# Editing a minibinder against a VCBS repeat-containing protein

The target is a VCBS repeat-containing protein from Adineta steineri.

Target sequence: MLAVADVNSDNLPDIIVANYGSNNVGVLLNGGSGTFLAQTTYTTDTNPYSVAVADVNSDGKLDIVVANYGSNDVGVLLNAGTGTFLAQTIYASGTNPYSTAVADVNSDSKPDIIVANYGSNDVGVLIQC

Starting binder sequence: SYRYRVNLRRVEAIVAALKPGEEREVRSYDGSLRMRLRKVRRGGRVYARMRLRGPKARDPEVDLPMLPPPQ

All structures and binding outcomes here are computed predictions, with no measured affinities behind them.

## N7P

What happens when proline replaces the binder's loop residue N7?

Prediction: N7P leaves predicted binding essentially unchanged. Asparagine hydrogen-bonds to target N121, whereas proline only grazes it, so that bond appears dispensable. The starting sequence remains the working design.

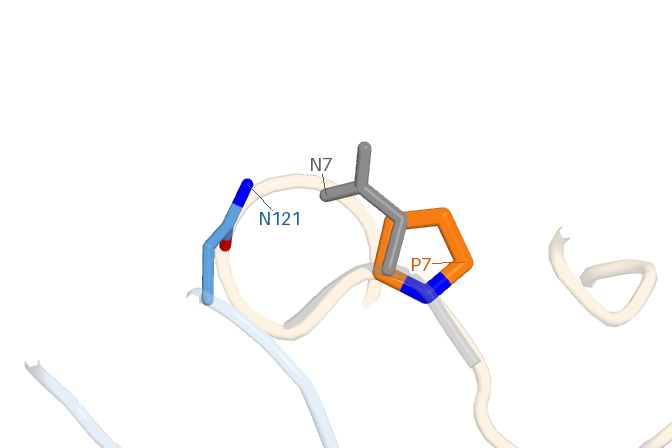
N7P beside target N121, with the old side chain gray, the new one orange and the target residue blue. Each close-up shows one of several predicted models, with close polar atoms joined by dashes; the discussion ignores those that don't recur across predictions.

## R9N

Can a short asparagine stand in for R9 in the binder's first helix?

Prediction: R9N is predicted to bind about as tightly as the working design. It gives up arginine's packing and hydrogen bond with target Y118 but still contacts and hydrogen-bonds to target N121. That suggests Y118 is the less important partner here.

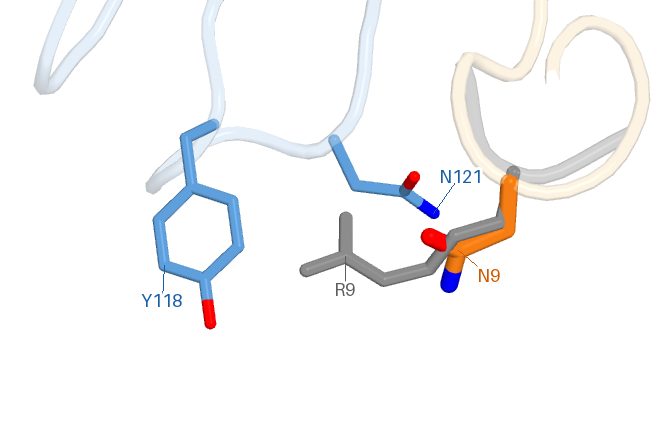
R9N with target Y118 and N121.

## M50F

What does an aromatic ring do at M50, in the binder's fourth strand?

Prediction: With M50F, predicted affinity holds about level. Methionine lightly brushes target I114 and V123, and phenylalanine brushes only V123. Neither engages this hydrophobic patch closely.

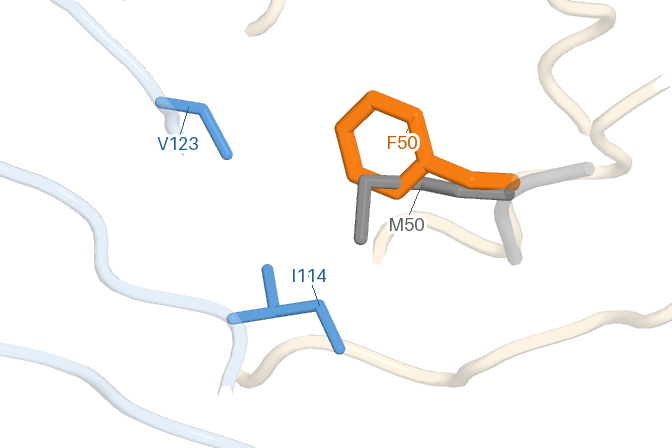
M50F with target I114 and V123.

## R53N

On the same strand, does exchanging R53 for a neutral amide matter?

Prediction: R53N is on a par with the working design by the score. A glancing contact with target V105 becomes a hydrogen bond to its backbone. Such a bond may do little more than replace one with water.

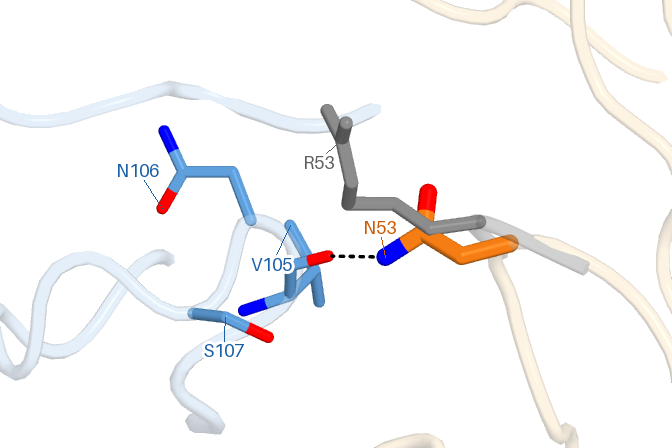
R53N near target V105, N106 and S107.

## N7Q

Glutamine is asparagine lengthened by a methylene group. How does it fare at binder position 7?

Prediction: N7Q is predicted to bind far more weakly. The binder settles differently, and residue 7 trades its hydrogen bond to target N121 for backbone pairing with target V123 and contact with V125. Binder S1 pairs with target C129 in place of I127, while binder Y2 loses its hydrogen bonds to target N117 and D122.

The first strand seems to have slipped along the target. Since proline also gives up the N121 bond and is tolerated, this slippage is the likelier cause.

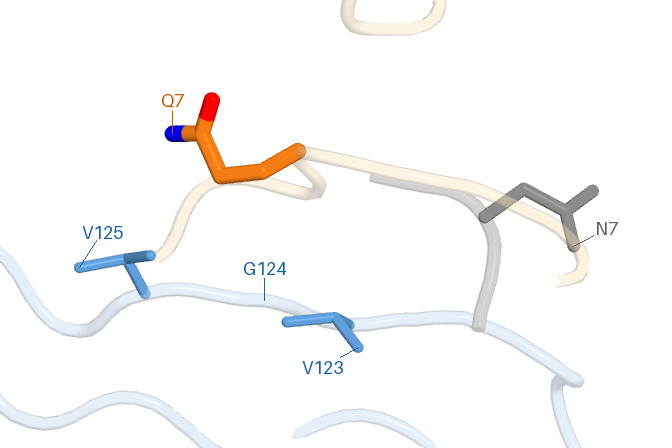
N7Q with target V123, G124 and V125, the old binder overlaid on the new pose.

## R53D

What if the charge at binder position 53 is reversed?

Prediction: R53D makes no appreciable difference to predicted binding. Arginine only skims target V105, and aspartate has no lasting contact with the target. Positive, neutral and negative side chains all fare alike, as expected at the margin of an interface.

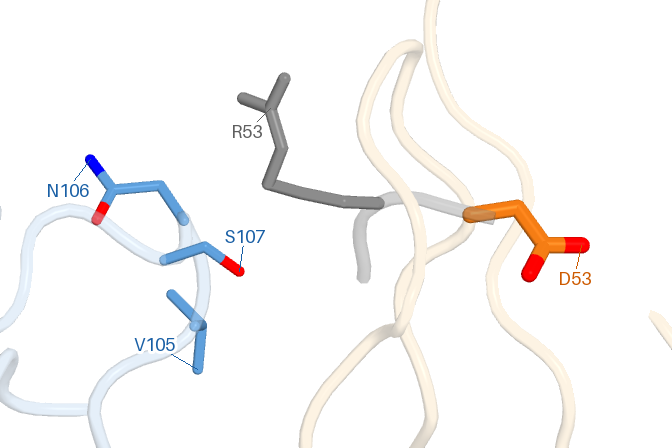
R53D near target V105, N106 and S107.

## M35S

How does the binder respond when M35, in its third strand, shrinks to serine?

Prediction: Predicted affinity stays about the same with M35S. Neither side chain keeps contact with the target. New contacts appear elsewhere, including binder Y29 against target D122 and binder M50 against target V123, without evident benefit.

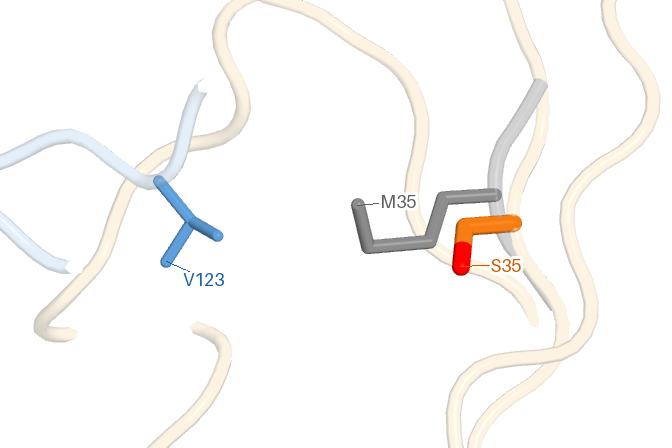
M35S with target V123.

## P60A

What follows from putting alanine in place of P60 in the binder's fifth strand?

Prediction: P60A is predicted to bind more tightly. Proline makes only faint contact with target D104 and S107, while alanine rests against target V105. Nearby, binder R58 gains a backbone-to-backbone hydrogen bond with that same valine.

Proline restricts backbone geometry, so removing it may let this segment fit the target loop better. Some contacts lapse, including binder L64 against target V123. P60A is carried into the working design.

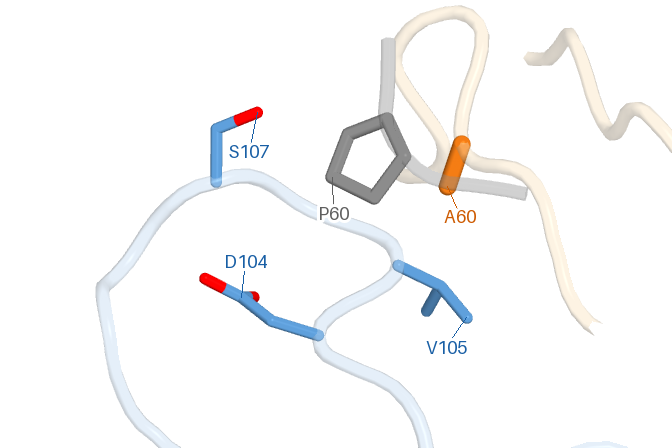
P60A with target D104, V105 and S107.

## L8M

Are leucine and methionine interchangeable at position 8 in the binder's first helix?

Prediction: L8M reduces predicted binding relative to the new working design. Leucine nestles among target Y98, A116, N121, D122 and V123. Methionine stays against N121, D122 and V123 but loses Y98 and A116, along with the backbone-to-backbone bond to N121. Binder P70 also leaves target Y98. Hydrophobic character alone seems insufficient at this site.

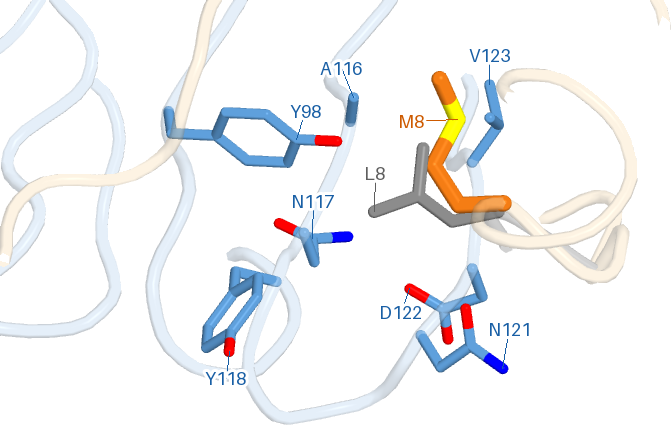
L8M among target Y98, A116, N117, Y118, N121, D122 and V123.

## R9V

What does a small, branched valine do in place of binder R9?

Prediction: Predicted affinity decreases sharply with R9V. Arginine's hydrogen bonds to target Y118 and N121 disappear, leaving valine in marginal contact with target N121, D122 and V123. The binder repositions, breaking the salt bridge from its R5 to target D122 and the backbone pairing of its V6 with target V123.

Asparagine is tolerated here, so lost charge or length is an unlikely explanation. Valine's nonpolar branch, close to the backbone, may keep the helix from seating against target N121.

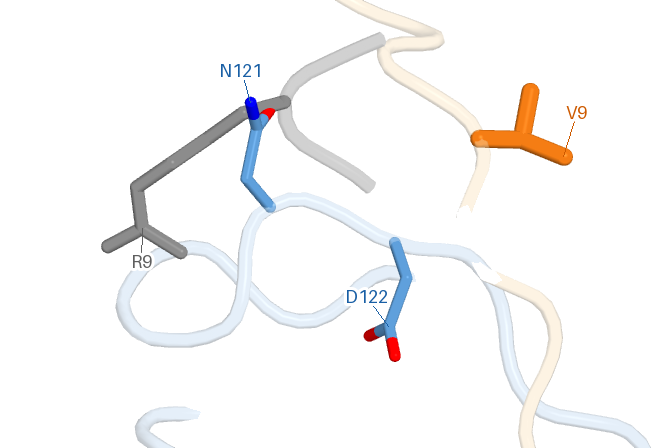
R9V with target N121 and D122, the old binder superimposed on the new pose.

## P68M

Near the binder's C-terminus, what comes of replacing P68 with methionine?

Prediction: P68M roughly ties with the working design by the score. Both residues hydrogen-bond to target Y49 through their backbone, which probably explains why the side chain matters so little.

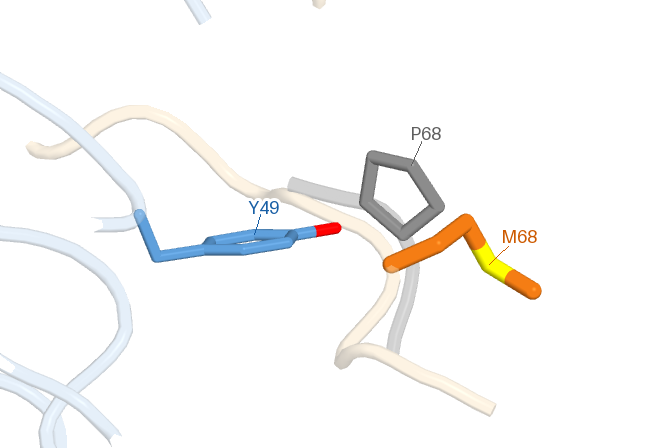
P68M beside target Y49.

## E12D

Aspartate carries glutamate's charge on a shorter arm. How does it serve at binder position 12?

Prediction: E12D greatly reduces predicted binding. Glutamate reaches from the helix to hydrogen-bond with target Y98, whereas aspartate only brushes target Y98 and N121. The binder moves, and its R5 salt bridge to target D122 and V6 pairing with target V123 are lost. The inference is that the carboxylate needs glutamate's reach.

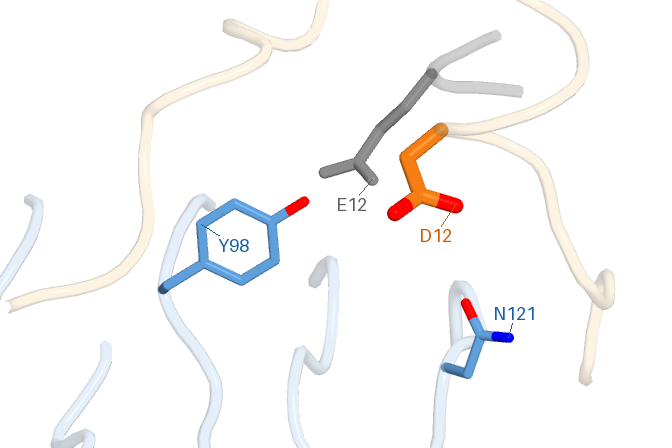
E12D with target Y98 and N121, the old binder laid over the new pose.

## L8R

What happens when a charged arginine takes the place of binder L8?

Prediction: Predicted binding is about unchanged with L8R. Arginine keeps leucine's contacts with target Y98, N121, D122 and V123, including the backbone pairing with N121. It loses target A116 but hydrogen-bonds to the backbones of target N117 and Y118.

Its hydrocarbon stem can plausibly mimic leucine while its tip finds polar partners. Leucine and arginine share the Y98 contact and N121 pairing that methionine lacks, so these may be what counts.

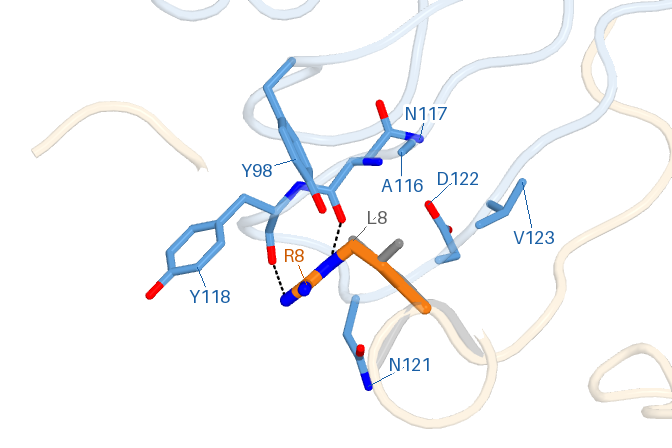
L8R among target Y98, A116, N117, Y118, N121, D122 and V123.

## M66I

Does isoleucine behave differently from methionine at binder loop position 66?

Prediction: M66I has little effect on predicted affinity. Neither residue maintains contact with the target. Far along the chain, binder Y2 regains a hydrogen bond to the backbone of target G124 and contact with V125, to no clear advantage.

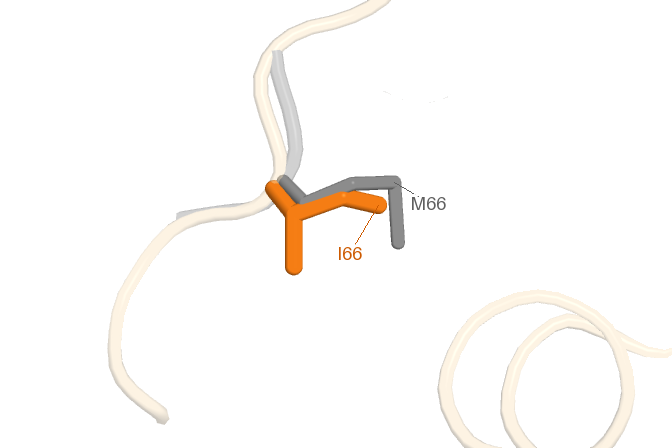
M66I, with no target residue near enough to be drawn.

## R9K

And how does lysine compare with arginine at binder position 9?

Prediction: R9K is predicted to bind about equally well. Lysine drops the side-chain hydrogen bonds to target Y118 and N121, yet still lies against N121 and bonds to it through the binder backbone. Arginine, asparagine and lysine all preserve this arrangement and valine does not, which points to it as the important feature.

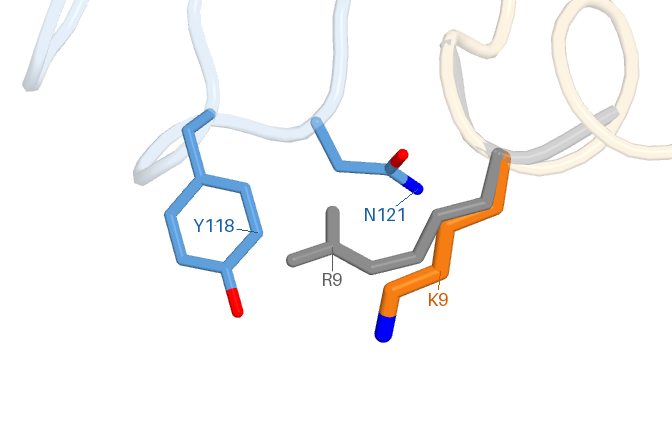
R9K with target Y118 and N121.

## V62M

What does a longer hydrophobic side chain do at V62, in the binder's fifth strand?

Prediction: V62M is inferior by the score. Methionine retains valine's contacts with target A103 and I114 and also reaches target A101. Elsewhere, though, binder N7 and L8 each lose a hydrogen bond to target N121, and L8 parts from target A116. The extra bulk may disturb the fit, although the local contacts do not explain the result.

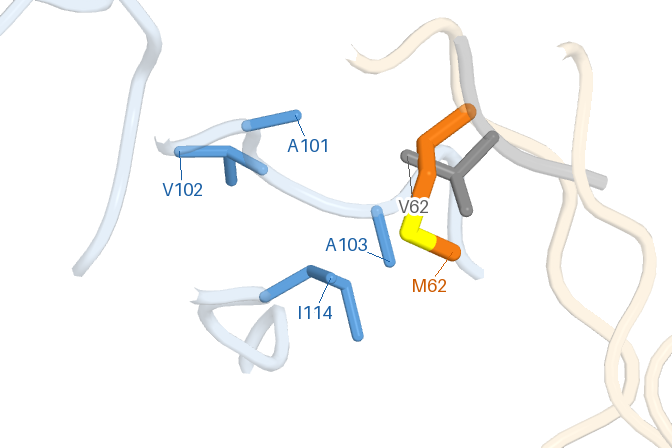
V62M with target A101, V102, A103 and I114.

## G54A

What is the effect of adding a methyl group at the binder's loop residue G54?

Prediction: With G54A, predicted affinity increases. Glycine has no persistent target contact, and alanine merely grazes target V105. However, binder A57 now meets target N106, and binder Y2 recovers its contacts with the target G124 backbone and V125. Other contacts fade, including binder L52 against target V105.

Alanine is less flexible than glycine and may steady the loop, since its direct contact seems too slight to explain the gain. G54A joins the working design.

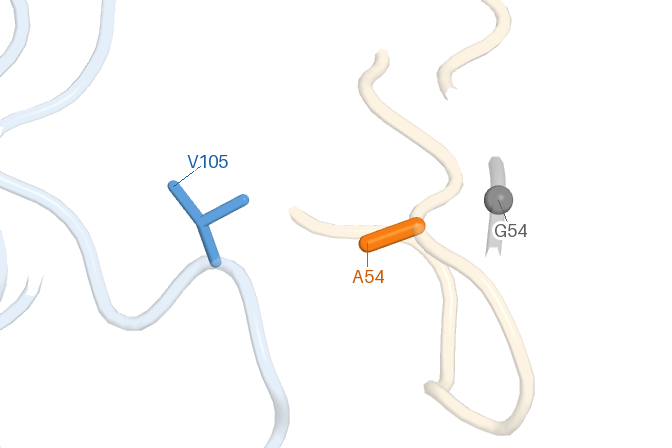
G54A beside target V105.

## The resulting design

The best design overall carries P60A and G54A, and it is predicted to bind far more tightly than the start, with a confidently modelled interface.

Final binder sequence: SYRYRVNLRRVEAIVAALKPGEEREVRSYDGSLRMRLRKVRRGGRVYARMRLRAPKARDAEVDLPMLPPPQ

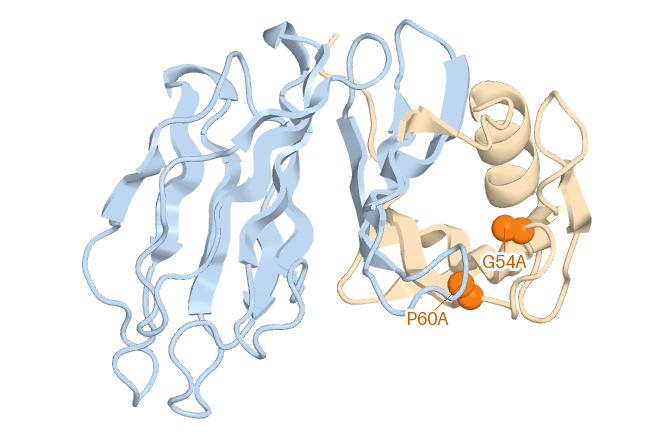
The whole final complex, with the target pale blue, the binder pale orange and the G54A and P60A side chains as orange spheres.

## What this target wants from a binder

The predictions favor an N-terminal segment held in register, with the backbones of binder S1, R3 and V6 paired to target I127, V125 and V123. Binder Y2 adds aromatic packing and hydrogen bonds, and R5 supplies a positive charge opposite target D122.

In the binder's helix, they favor leucine or arginine at position 8 against target Y98, a residue at 9 that stays seated on target N121 (arginine, lysine or asparagine), and glutamate at 12. Near the target's V105 loop, alanine is preferred at binder positions 54 and 60, and the compact valine suits position 62. Binder L64, L67, P69 and P70 provide nonpolar contacts around target S99 and a group of tyrosines, though no variant tests them.

The predictions disfavor N7Q, R9V and E12D most strongly, each of which displaces the binder, and also L8M and V62M. Binder positions 35, 50, 53, 66 and 68 tolerate the edits tried without gaining from them. On this target, neither a chemically similar replacement nor an added contact guarantees that predicted binding holds.